Engineer: The target is the N-terminal histone-binding domain-containing Inhibitor of growth protein from flowering plants, possibly just one domain of it. The binder is a nanobody.

Target sequence: MGFLEDFQASVESLPSMLHRNYSLMRELDKSLQGVQLENEQRCQQEIEDIKHGLESGSITYDPAKLKFSEEAIEEQKHCVRIADEKVALATQTYDLVDAHIQQLDQFLRKLEEIRQEKEAAAAVAAGTVAPAAATPAASAGVSTADATPKTGRSGERGRGGRKKYVLHLE

Starting nanobody: QLQLVESGGGLVQAGGSLRLSCTASGSSFAMGWFRQGPGKEREFVAVIYHFSGATYYVDSVKGRFTISRDNAKNTLYLQMNSLKSEDTAVYYCAATAVRGGRTKRYWGKGTRVTVSS

Modelled complex:
Amino acid sequence: MGFLEDFQASVESLPSMLHRNYSLMRELDKSLQGVQLENEQRCQQEIEDIKHGLESGSITYDPAKLKFSEEAIEEQKHCVRIADEKVALATQTYDLVDAHIQQLDQFLRKLEEIRQEKEAAAAVAAGTVAPAAATPAASAGVSTADATPKTGRSGERGRGGRKKYVLHLE
Amino acid sequence: QLQLVESGGGLVQAGGSLRLSCTASGSSFAMGWFRQGPGKEREFVAVIYHFSGATYYVDSVKGRFTISRDNAKNTLYLQMNSLKSEDTAVYYCAATAVRGGRTKRYWGKGTRVTVSS
């Protein structure tokens, strides 16, 4: 079993994982918008109720007692909690991508080492079989067919507290 | 359709403890407990969020109730300690998920908790 097959399996799993996470983030955004609208409507109704009470004299003006209901306060807290959950999901998505990029960098590094070993071996063989080595185009063509990028090393990518967010989607 | 099945309710003396369980048939981003006492409106008790793991409680149960979740079993728990007569209610498991671009809250059928003095 080759490392190329392991690399391909890792790369193939990433798009479905990302699609699931983006779908969830979009759905959480829609949820937040809905809760925010409902809370705004509740707050507007409470303002109108207080206004009518003050106009009719059923409520005495007292700025220390004029406040939103516990229901409106709890809905505002709900909005914050959904937003925090979206941030947690986004952080876990970032960590997933970062881990895959680090794996890709390690894989490309290994391919470059293998290419360099093949070139060294070909140079040694050319030193012992001079007429056949006069056509290096075959080995150069094989080298370029491996599609090994020379750059893209990212080394120390985003780390720190993000490791605590592990994605456990069903 | 997300299904929720509660268990663990019963009769307990004041100062006692109960543990409620709720098993869910599918995934959600938040699960929690609500309760409805005699002649009262349903009130929020506690919630746990899936990705952050954050928990929140109504003030009257802080320090006495603990919400937790076993993700492997898709099961939500509520450990209720130092129970008081005012905790008497039908306790409903709830889950909040997104279906068809909308947030939907799904409810279990409830489990009765009675705290005798």

Where do they meet?

Analyst: On a helical surface that includes target E27, L28, K30 and S31 in one stretch, and H78, R81, E85, L89 and Q92 in another. Numbering runs sequentially along each chain, with no antibody scheme. All structures and binding outcomes here are computed predictions, not measurements. Each variant is built on and compared with the best design so far, the template.

Engineer: Binder H50 hydrogen-bonds to target E85 and H168, F51 lies against a patch including L24 and L89, and R105 grazes H78. Would H50V, F51L and R105A together tighten or loosen the grip?

Analyst: Loosen it, by prediction. The variant has no reliable modelled placement, and the blame cannot be divided among the changes.

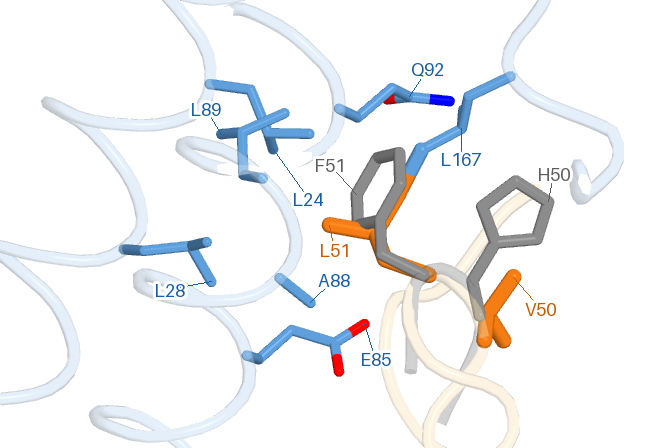
F51L and H50V near target L24, E85, L89 and Q92, with old side chains gray, new ones orange and target residues blue. Only one of the repeated predictions is pictured each time, with dashes for its possible hydrogen bonds; the text follows the consensus of the predictions, so the two can differ.

Engineer: Does R105T alone, replacing that light touch on target H78, leave binding better or worse?

Analyst: Worse, as modelled, with no dependable new contacts. Such a faint original contact does not explain the drop.

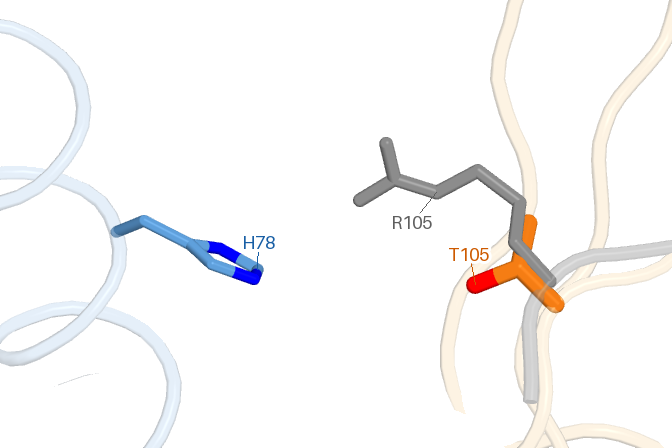
R105T overlaid on the template's pose, beside target H78.

Engineer: Binder F51 also touches target L167 and L169. Can I order F51Q without worrying about losing binding?

Analyst: No, predicted binding drops. The docking is uncertain, but a polar amide plausibly suits this leucine-rich patch less than a hydrophobic side chain does.

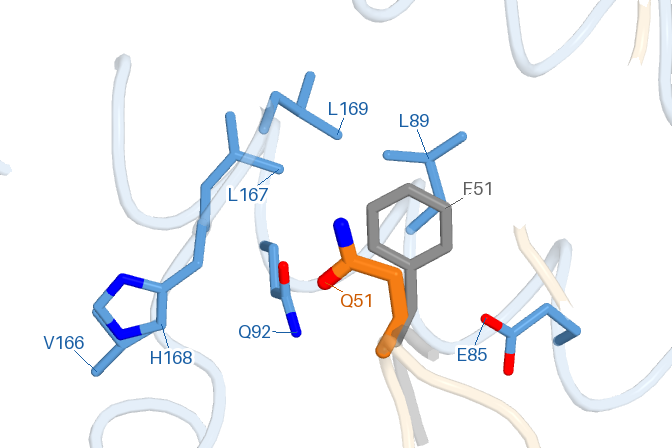
F51Q overlaid on the template's pose, near target E85, L89, L167 and L169.

Engineer: Binder G101 just brushes target E27 and K30. Evaluate G101D: better binder, worse binder, or equivalent?

Analyst: A better binder in the prediction, so G101D enters the template. D101 only skims target K30, and binder H50 loses its backbone hydrogen bond to E85. Attraction between aspartate and lysine may help, though the contacts do not clearly account for the gain.

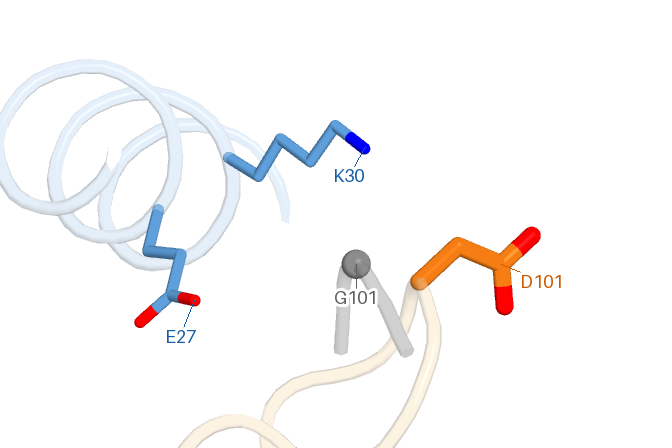
G101D beside target E27 and K30.

Engineer: Binder T96 rests against target H78 and hydrogen-bonds to it. What does T96I do to predicted affinity?

Analyst: It falls sharply, and no clear binding arrangement emerges. Isoleucine replaces the hydroxyl with a larger nonpolar branch close to the backbone, which may fit poorly beside H78.

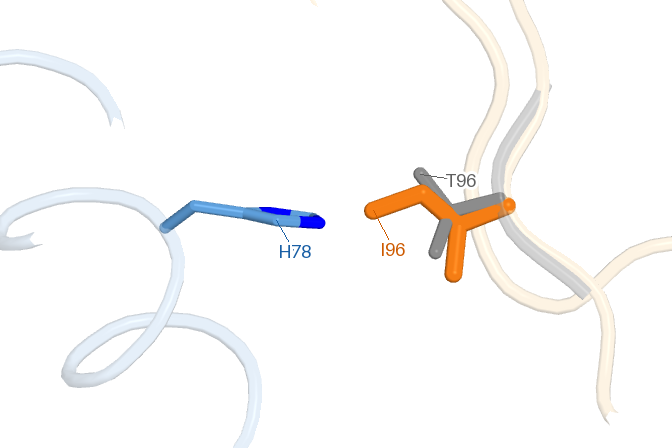
T96I overlaid on the template's pose, beside target H78.

Engineer: In this template, binder R105 forms a salt bridge with target E75 and a hydrogen bond with H78. What is the expected affinity change for R105V?

Analyst: A large decrease. Its contacts are unresolved, but valine is short and uncharged, so it presumably supplies neither interaction.

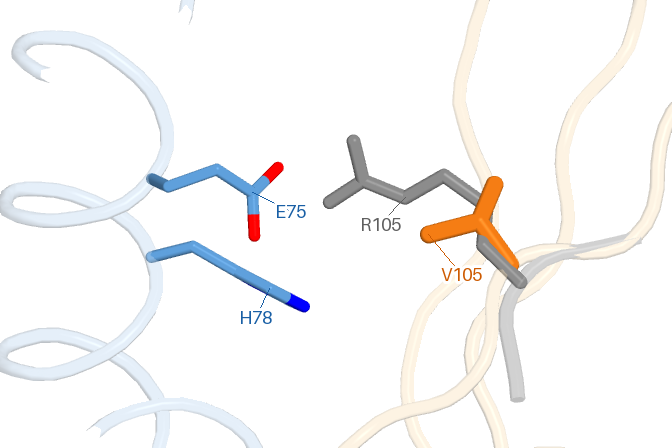
R105V overlaid on the template's pose, near target E75 and H78.

Engineer: Would R105N, putting a polar residue in place of that same arginine, tighten or loosen the grip?

Analyst: Loosen it greatly, the prediction says, again without a trustworthy placement. Polarity alone seems insufficient: asparagine can hydrogen-bond, but lacks arginine's reach and positive charge.

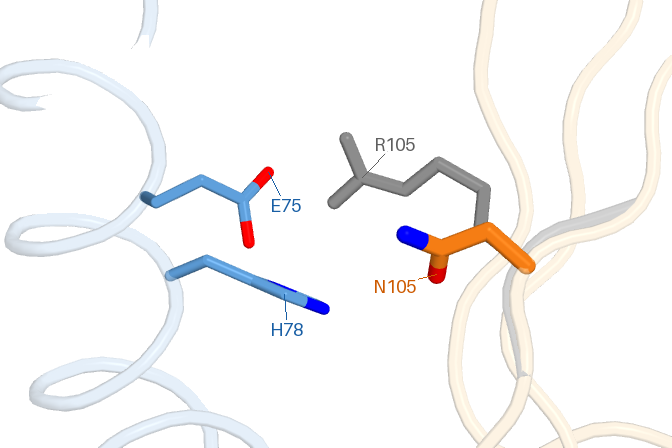
R105N overlaid on the template's pose, near target E75 and H78.

Engineer: Binder F29 nestles against target L28, S31 and I82. Tell me whether F29Y leaves binding better or worse.

Analyst: Better, as computed, and F29Y joins G101D in the template. Y29 keeps those contacts, reaches target H78 and hydrogen-bonds to S31. The ring probably preserves the hydrophobic fit while the hydroxyl adds a polar anchor. Elsewhere, binder H50 regains its backbone bond to E85 and R102 gains contacts with K30 and S31, while binder T96 loses its hydrogen bond to H78 and V98 its packing against E27.

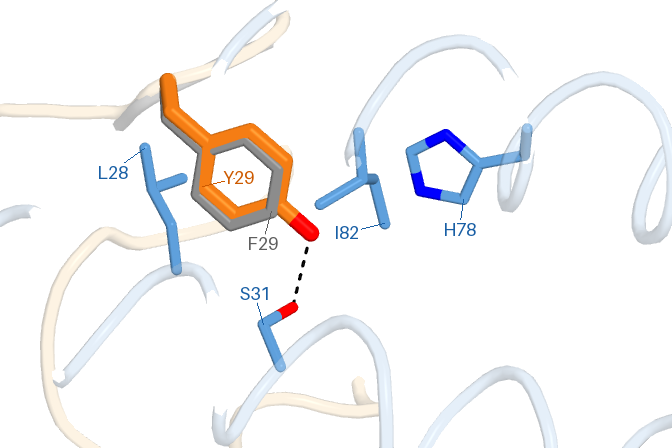
F29Y among target L28, S31, H78 and I82.

Engineer: Binder T103 now sits against target G34 and V35. Can I order T103Q without risking binding?

Analyst: No, binding is expected to drop steeply. The new contacts are uncertain, but the longer glutamine may be hard to accommodate so close to the helix.

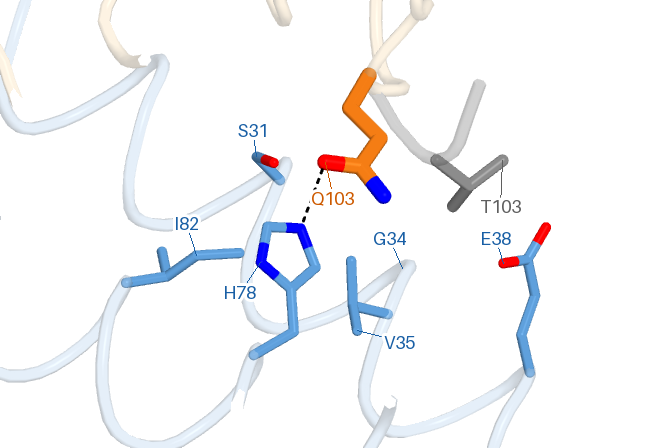
T103Q near target S31, G34, V35 and E38.

Engineer: Binder Y56 leans on target R81. Is Y56V a better binder, a worse one, or equivalent?

Analyst: A far worse one by prediction, with no settled docking. A broad ring can lie along an arginine side chain, and valine probably offers too little surface to do the same.

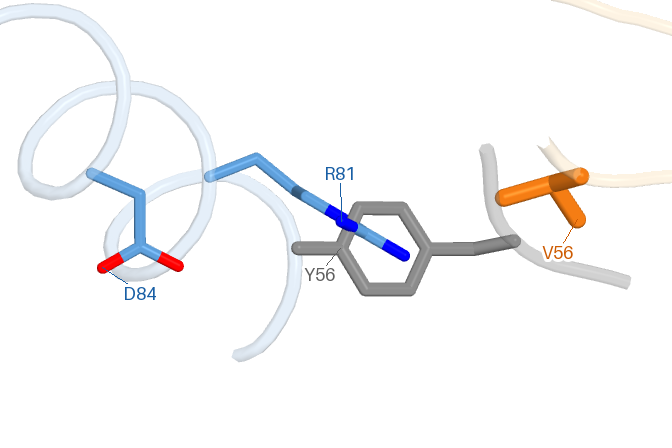
Y56V near target R81 and D84.

Engineer: Binder F51 now contacts target L24, L28, E85 and L89, with backbone hydrogen bonds to E85 and Q92. Describe the change in predicted affinity from F51L alone.

Analyst: Predicted affinity falls a long way, and the complex is poorly defined. Leucine is hydrophobic too, so side-chain shape seems to matter as well.

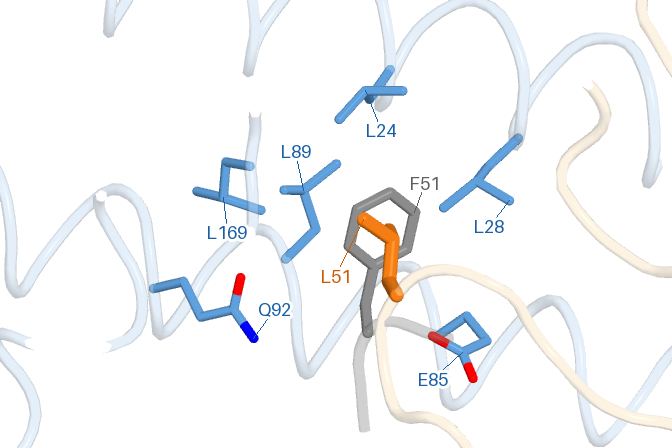
F51L among target L24, L28, E85, L89 and Q92.

Engineer: Binder R102 salt-bridges to target E27 and touches S31 and the like-charged K30. Binder T103 meets G34 and V35, and R105 pairs with E75. What affinity change is expected for R102G, T103V and R105A together?

Analyst: A large decrease, with no credible bound structure. Removing both salt bridges is a plausible cause, although no single change is isolated.

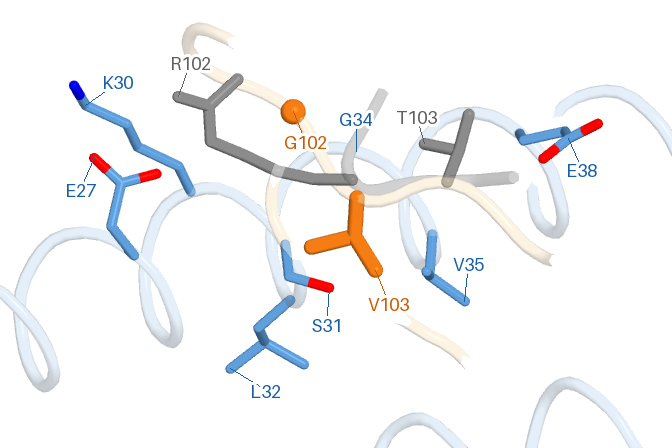
R102G and T103V overlaid on the template's pose, near target E27, K30, S31, G34 and V35.

Engineer: Binder Y29 bonds to target S31, F51 covers the leucine patch, and T103 adjoins V35. Would Y29G, F51H and T103Y tighten or loosen the grip?

Analyst: Loosen it severely, as modelled. The placement is unreliable, but a lost ring at 29, added polarity at 51 and extra bulk at 103 could each contribute.

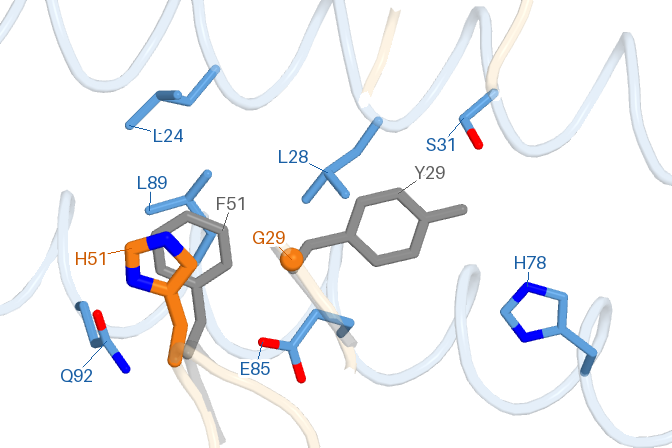
F51H and Y29G overlaid on the template's pose, near target L28, S31, H78 and L89.

Engineer: Binder Y49 hydrogen-bonds to target H78 and lies along R81 and E85. Binder F51 also touches E85, and Y56 touches R81. Do Y49N, F51E and Y56R leave binding better or worse?

Analyst: Far worse in the prediction, which gives no firm contacts. The aromatic surfaces are gone, and like charges may repel: binder E51 near target E85, and binder R56 near target R81.

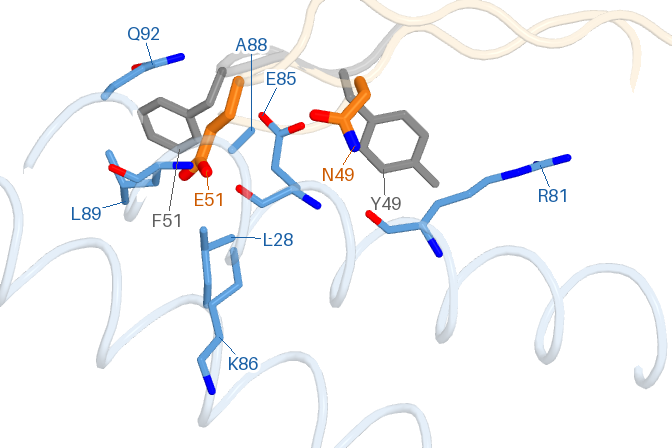
F51E and Y49N overlaid on the template's pose, near target R81, E85 and L89.

Engineer: Binder S52 hydrogen-bonds to target E85 through both backbone and side chain, while R102 and R105 pair with E27 and E75. Can I safely order S52V with R102G and R105V?

Analyst: No, computed binding drops heavily, and the geometry is left unclear. Losing the serine hydroxyl and both positive charges probably leaves those glutamates without good partners.

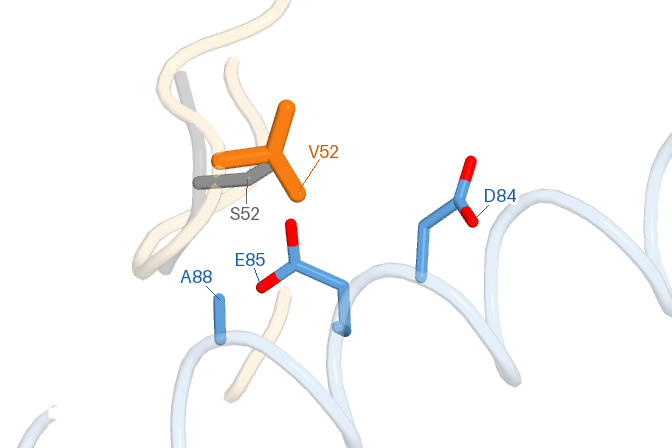
S52V near target D84, E85 and A88.

Engineer: Binder A54 and K104 have no consistent target contact, while R105 bridges to E75. Evaluate A54F, K104S and R105V together.

Analyst: A much worse binder by prediction, with no convincing fit. R105V alone is very damaging on an earlier template, so it may suffice here, and little can be inferred about the other changes.

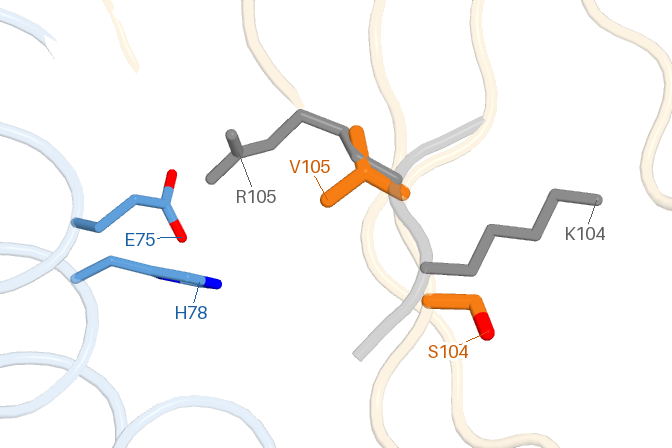
R105V and K104S overlaid on the template's pose, near target E75 and H78.

Engineer: Binder F51 lies on target L24, L28, E85 and L89, T96 now only grazes S31 and H78, and K104 has no regular partner. How does predicted affinity respond to F51I, T96F and K104S?

Analyst: It rises greatly, and this variant becomes the template. I51 sits against target A88 and L89 and keeps the backbone bond to Q92. F96 presses on target H78, and S104 lightly brushes S31 and V35. Binder Y29 and V98 gain contact with E27, V98 also through a backbone hydrogen bond. Binder H50 loses its backbone bond to E85, and R102 loses its K30 packing and its backbone bond to S31.

Phenylalanine may offer the histidine a flat face, and isoleucine may suit the surface around A88, but no change can be credited separately.

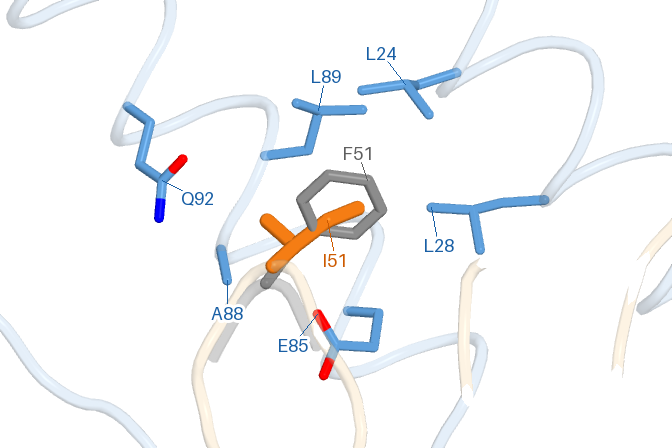
F51I near target L24, L28, E85, A88, L89 and Q92.

Engineer: Which design ranks highest overall?

Analyst: The one carrying F29Y, F51I, T96F, G101D and K104S. It is predicted to bind far better than the start, with moderate confidence in its interface.

Its sequence: QLQLVESGGGLVQAGGSLRLSCTASGSSYAMGWFRQGPGKEREFVAVIYHISGATYYVDSVKGRFTISRDNAKNTLYLQMNSLKSEDTAVYYCAAFAVRGDRTSRYWGKGTRVTVSS

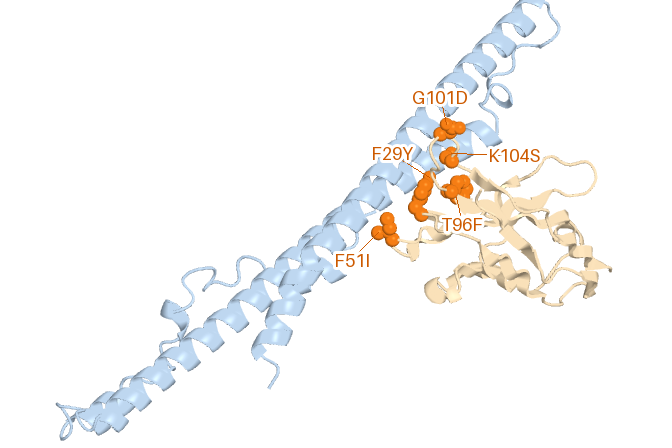
The whole final complex, with the target pale blue, the binder pale orange and side chains that differ from the start as orange spheres.

Engineer: What does this target want from a binder?

Analyst: The predictions favor aromatic side chains laid against its helices. Binder Y29 covers target L28 and I82 while bonding to S31, and Y56 lies on R81; single changes support both. Binder Y49 and F96 meet target H78, and S52 bonds to E85, though the evidence for these comes from combined changes. Binder F44 contacts E74 but is never varied.

At binder 51, they favor a hydrophobic residue of suitable shape facing target L89: phenylalanine, or isoleucine alongside F96 and S104. They also favor aspartate over glycine at 101, compact threonine at 103, and a long, positive arginine at 105, although its salt bridge to E75 is not a constant feature.

They argue against leucine or glutamine at 51, valine at 56, isoleucine at 96, glutamine at 103, and short, neutral replacements for R105.